The target is a diamine acetyltransferase 2-like protein from Chelicerata.

Target sequence: MSLFSIRPATKDDCKDIVRLMKEMAENERMPNGFKVDEKTLQKDGFGKRPFYYCFVAELNKEELSAGIVGYVLYFFTYSTWEGRSIYVQDLYVSPQYRRRGMGSALQKRTVQAGIENECSRVNFALLNRNTFSIEFYKKQGAIDLTETEGWNVFRLKKDDLFRLAEK

Starting minibinder: SRDFSGMTLEEIFEELFDLALEAIREGDLDGLEEILDDWEEAYEEVERTGRADEVPDAKSELDDAEQVFDFMAGQ

Predicted structure:
């Protein structure tokens, strides 16, 4: 018997997913920037046009009644050179359920979704200070595009969007 | 369990960090598990004694290393 299962998220999971997002933000020392709530997550992921996809790690009924304890949130991007890609935004497992293979299972399921959708690559970003993840993913063959190709990441905030679109 | 005799808190967590990084680079799952156990125990003592602000990164770095362990263990 497996301790957990990986499944697609449903609209009813959004309360638990937001709880996990808040945990992740606190663990990465960014607690004040989090603004997505349950209703926004429901609308954006489970409406007519989903803007993201999500798998959850769910404890089997024979475990404590904790429900979902991890998630991966991703969306599709497009490379004009290689076609469809997956961008992984979040991959998180609650600290008390780590060391049980849930992170690997979430990753494998996401890679499988990419293959099922004919994606050619997976993109993700890591905080510069997350030395352990950087080393692990480099060992897995990931390429640091900032270092090797000189890409920078830019953001325009909402007020800038309104200003730019008006004129 | 590791002997940290004569080390400051900062030195202890710097050592654990370096050991974890080396274990990840070598793919040493068993070694990393021992290091994470020692790290968790050391940090519980930090919390018990109210000294977390002396090592402000130690918890988040433990979280980072435990996430990596979870990927290594599932392969």

All structures and binding effects described here are predicted by computation, and none has been measured.

## Design 1: position 36

What happens with L to W at position 36, in the binder's second helix? Computed binding goes down. L36 lies against the target's R99 and hydrogen-bonds to it through the backbone. W36 keeps the packing but loses that bond, and the binder's E66 switches its salt bridge from R99 to the target's R98. The bulky ring probably disturbs the arrangement around these arginines.

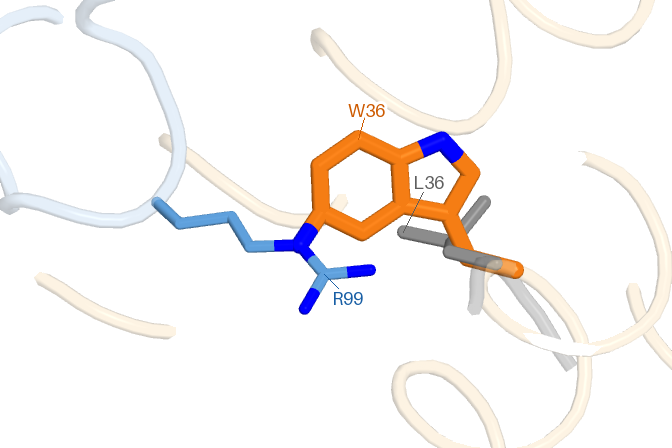
L to W at position 36 beside R99, with the old side chain gray, the new one orange and target residues blue. Each close-up shows one of several predicted models, with close polar atoms joined by dashes; the text counts only contacts that most of the models share.

## Design 2: position 65

How does A to G at position 65, in the third helix, fare? Predicted affinity is essentially unchanged. The alanine's methyl group rests on the target's F132, which glycine hardly reaches, so this small contact seems dispensable. The starting design remains the incumbent, the best so far.

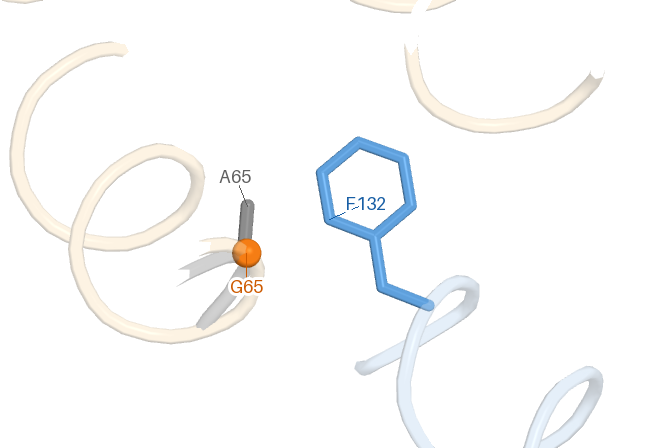
A to G at position 65, with the target's F132.

## Design 3: position 61

What does E to N at position 61, also in the third helix, do? The modelled interface holds steady. Both side chains only graze the target's F132, which suggests that the charge here matters little. The mutation is not kept.

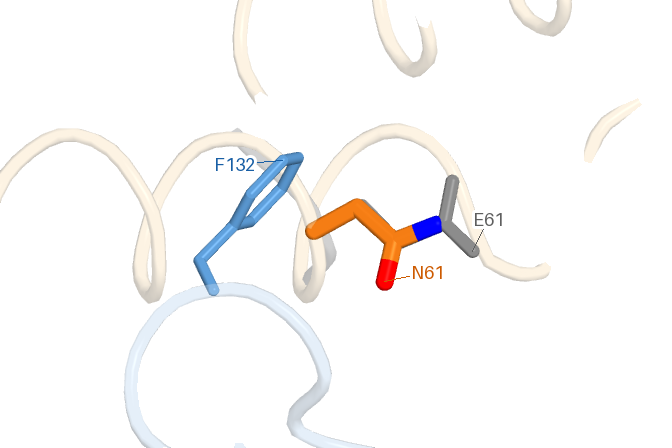
E to N at position 61, with the target's F132.

## Design 4: position 67

What follows from Q to P at position 67, in the same helix? Computed binding drops sharply. Q67 leans on the target's R98, whereas proline finds no lasting partner. The binder shifts, and its D63 loses a salt bridge to R98. Proline cannot donate a backbone hydrogen bond, so it probably distorts this helix.

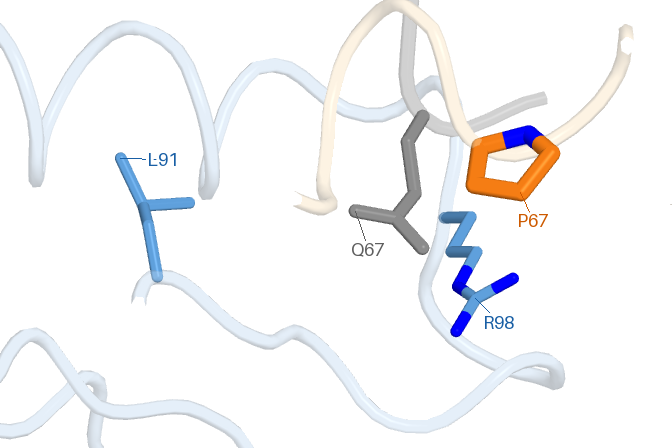
Q to P at position 67, with the target's L91 and R98.

## Design 5: position 60

And S to Y at position 60, earlier in the third helix? Predicted affinity is higher. Serine scarcely reaches the target's N27 and R29, while tyrosine packs against both. A broad aromatic ring plausibly suits their flat amide and guanidinium groups. This design becomes the incumbent.

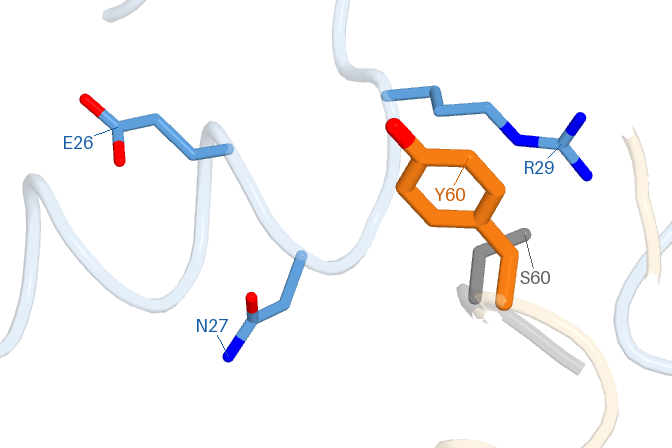
S to Y at position 60, with the target's E26, N27 and R29.

## Design 6: position 66

What comes of E to F at position 66, in the third helix? The modelled interface improves. A salt bridge to the target's R99 gives way to packing against the same residue, and the binder's E33 picks up a salt bridge to it. The arginine apparently gains a nonpolar neighbour while staying well supplied with acidic partners. F66 joins Y60 in the incumbent.

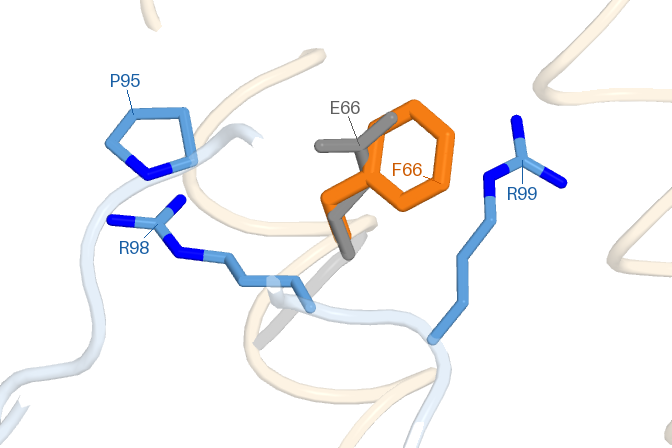
E to F at position 66, with the target's P95, R98 and R99.

## Design 7: positions 64, 66 and 71

How do D to E at position 64, F to Q at position 66 and F to L at position 71 fare together in the third helix? Computed binding stays level. E64 preserves the aspartate's hydrogen bonds to the target's T131, F132 and S133. Q66 largely lets go of the target's R99, while L71 trades the target's S104 for Y137. Gains and losses may cancel, and the incumbent stays.

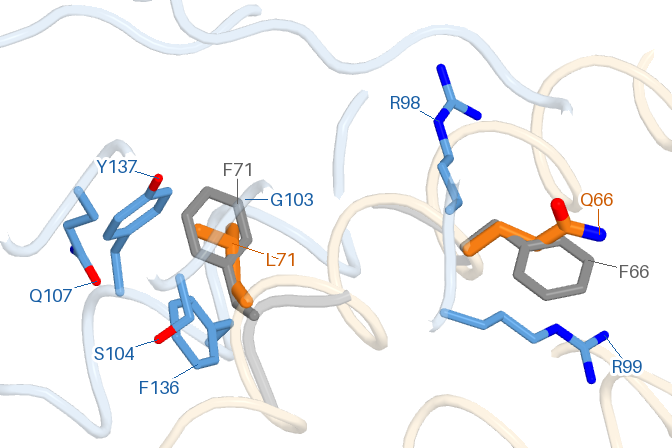
F to L at position 71 and F to Q at position 66, with target residues including R99, F136 and Y137.

## Design 8: position 20

What about A to K at position 20, in the first helix? Predicted affinity is much lower. Both residues touch the target's F132, so the contacts do not explain the fall. A long, charged side chain may be hard to accommodate beside that hydrophobic ring.

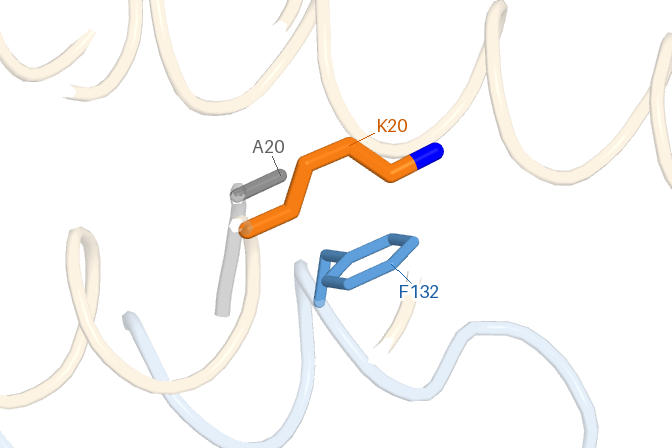
A to K at position 20, with the target's F132.

## Design 9: position 69

Where does F to D at position 69, in the third helix, lead? The modelled interface deteriorates severely. F69 packs against the target's R99, but aspartate forms no salt bridge in its place and only brushes the target's L91 and G103 as the binder moves. The ring probably helps seat the helix in a way that a short acid cannot.

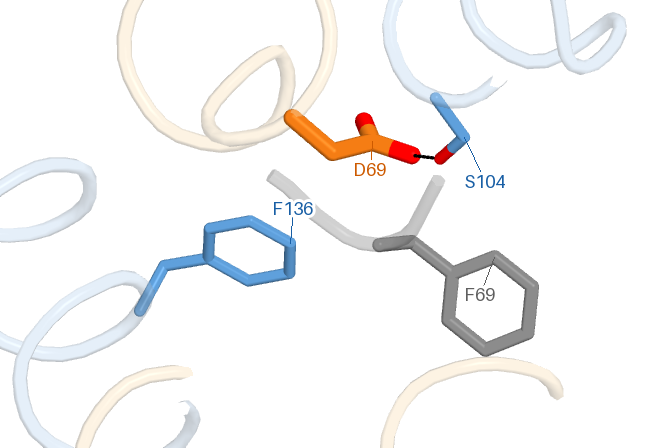
F to D at position 69, with the old binder overlaid on the new pose and the target's S104 and F136.

## Design 10: positions 17, 21 and 66

What results from F to Q at position 17 and L to F at position 21, in the first helix, with F to Y at position 66? Computed binding goes down steeply. Q17 loses the target's T131 but keeps F132, F21 adds T131 to the leucine's contacts, and Y66 gains a hydrogen bond to the target's R99. These exchanges hardly explain so large a loss. Poorer hydrophobic packing around F132 is possible, but no single mutation can be blamed.

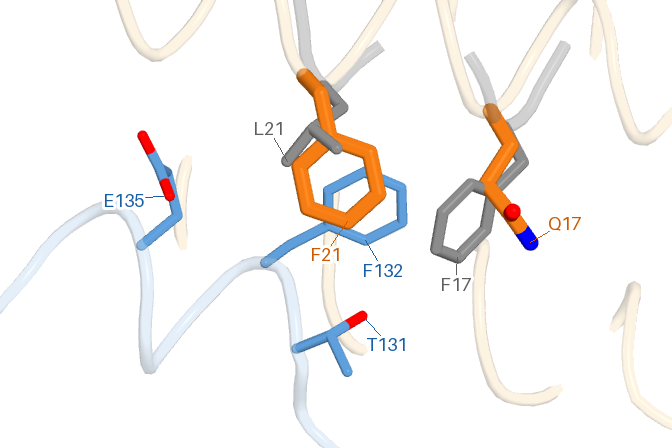
L to F at position 21 and F to Q at position 17, with the target's T131, F132 and E135.

## Design 11: positions 60, 66 and 71

What if the third helix takes Y to E at position 60, F to W at position 66 and F to A at position 71? Predicted affinity ends up far lower. E60 replaces ring packing with salt bridges to the target's R29 and R129, and W66 still lies on its R99. Where F71 touches the target's L91, G103, S104, Q107 and F136, alanine retains only F136. Emptying that site is a plausible cost, though this design cannot separate the three effects.

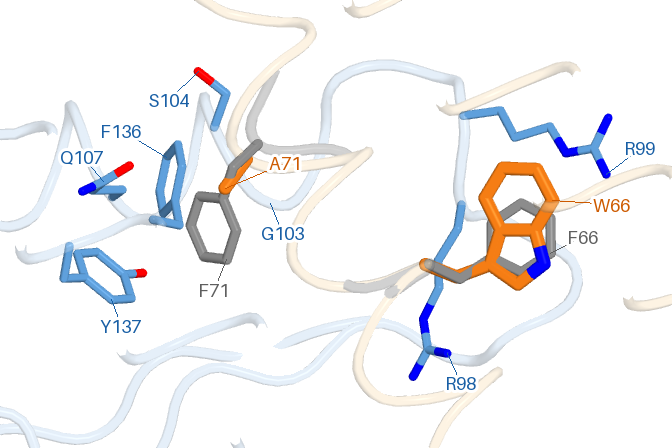
F to A at position 71 and F to W at position 66, with target residues including R99, Q107 and F136.

## Design 12: positions 64, 65 and 66

How does the same helix respond to D to Y at position 64, A to F at position 65 and F to Y at position 66? Computed binding falls a long way. The complex cannot be modelled reliably, so the new contacts are unknown. Tyrosine cannot reproduce the way D64's carboxylate binds the target's backbone from T131 to S133, and two new rings might crowd F132, but both explanations are conjecture.

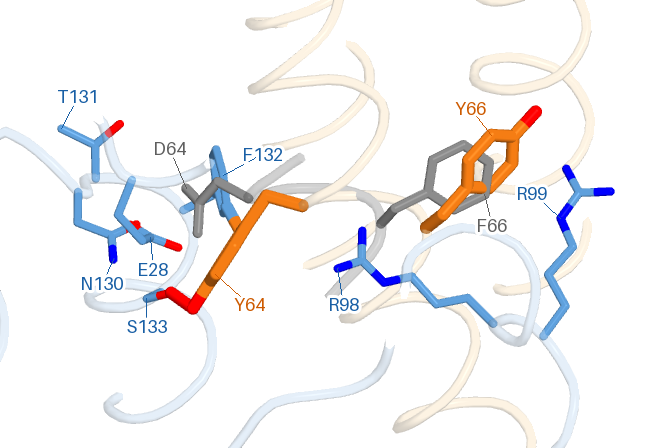
D to Y at position 64 and F to Y at position 66, with target residues including R99, T131, F132 and S133.

## Design 13: position 60

What does Y to E at position 60 do alone? The modelled interface deteriorates. Glutamate again pairs with the target's R29 and R129, but the ring's packing on N27 and R29 goes, as do the binder's D64 hydrogen bonds to the target's T131 and F132 backbone. Exposed salt bridges seem a poor substitute. The loss is smaller than in design 11, implying an added cost there from W66, A71 or both.

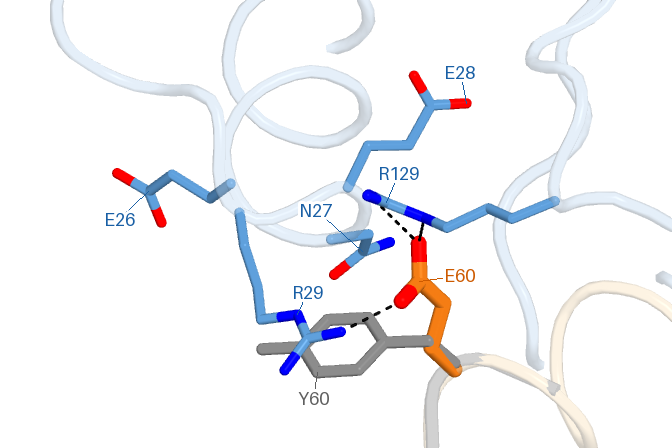
Y to E at position 60, with target residues including N27, R29 and R129.

## Design 14: position 68

What is the effect of V to I at position 68, in the third helix? Predicted affinity is lower. Both residues contact the target's F132, S133 and F136, yet the binder's D63 loses its salt bridge to R98 and its D64 loses a hydrogen bond to T131. One extra carbon may be enough to nudge the helix out of a snug fit.

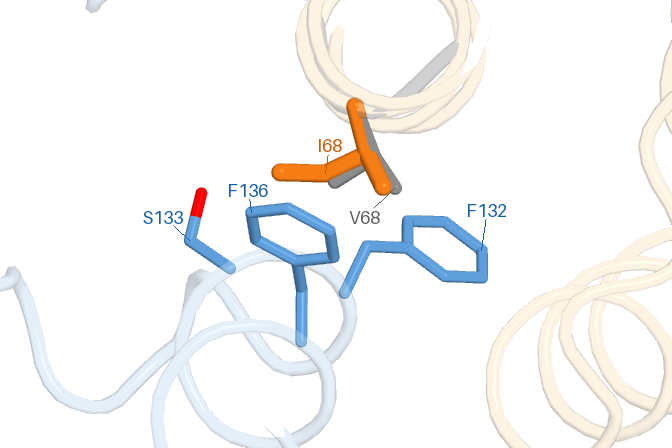
V to I at position 68, with the target's F132, S133 and F136.

## Design 15: positions 61, 67 and 71

What do E to Q at position 61, Q to M at position 67 and F to L at position 71 do together in that helix? Computed binding goes up. Q61 remains peripheral. M67 keeps the glutamine's contact with the target's R98 and adds Y92 and V93, while L71 exchanges the target's S104 and Q107 for Y137. Both appear to fit nonpolar surface well, although neither is tested alone. All three mutations pass into the incumbent.

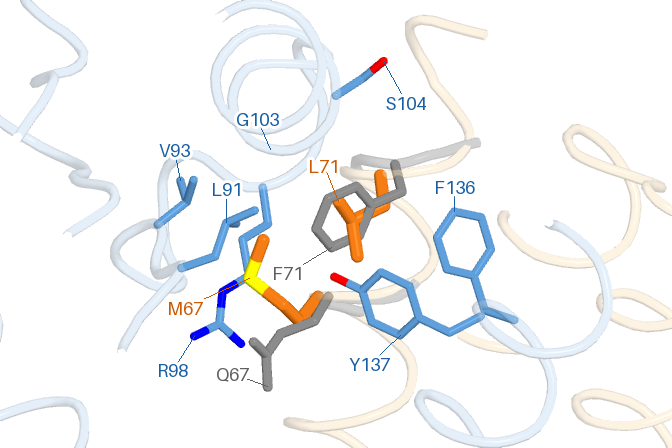
F to L at position 71 and Q to M at position 67, with target residues including V93, R98, F136 and Y137.

## Design 16: position 25

How does R to N at position 25, in the first helix, turn out? Predicted affinity is about the same. Asparagine gives up the arginine's packing and salt bridge with the target's E135 but keeps a backbone hydrogen bond to its K139. The ion pair seems to contribute little, and the incumbent stands.

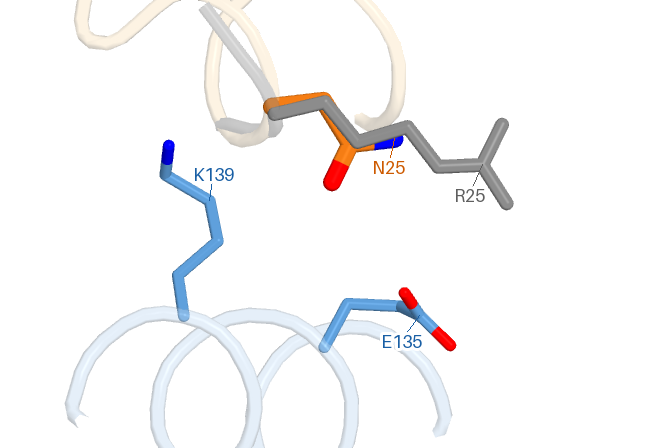
R to N at position 25, with the target's E135 and K139.

## Design 17: position 25

And R to L at position 25? Computed binding shows no clear change. Leucine makes only glancing contact with the target's E135 and K139, losing both the salt bridge and the hydrogen bond. Basic, polar and nonpolar residues perform alike here, probably because the position is exposed. R25 stays.

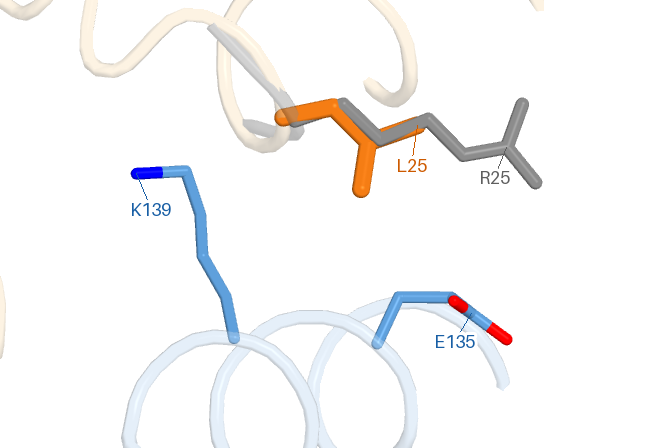
R to L at position 25, with the target's E135 and K139.

## What the predictions favor

The best design overall is design 15, which carries Y60, Q61, F66, M67 and L71. Its interface is modelled with confidence, and its predicted affinity is much higher than at the start.

Final minibinder: SRDFSGMTLEEIFEELFDLALEAIREGDLDGLEEILDDWEEAYEEVERTGRADEVPDAKYQLDDAFMVFDLMAGQ

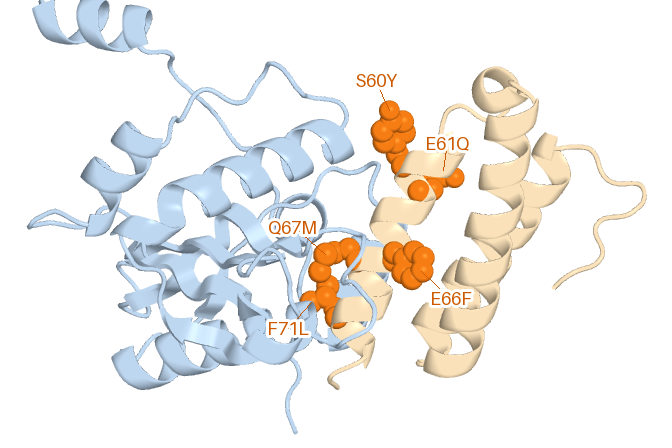
The final complex, with the target pale blue, the binder pale orange and the side chains that differ from the start as orange spheres.

The predictions favor hydrophobic cover for the target's F132 and F136, supplied by the binder's F17, A20, L21, I24, W39, V68 and M72. Fit matters here, with alanine preferred to lysine at 20 and valine to isoleucine at 68. Methionine at 67 and leucine at 71, favored as part of a combination, reach the target's Y92, V93, L91 and Y137.

Against the target's R29 and R99, aromatic rings at binder positions 60, 66 and 69 do better than acids. The binder's E33, D37, E40, D57 and D63 provide the salt bridges to the target's arginines. Its D64 and D70 hydrogen-bond to the target's backbone at T131 to S133 and R99 to G103, and look worth preserving, though neither is mutated alone.

Binder positions 25 and 61 tolerate the substitutions tried, and 65 accepts glycine. The predictions argue against proline at 67, tryptophan at 36 and trading well-packed rings for charges, and, less certainly, against alanine at 71 or bulky rings at 64 and 65.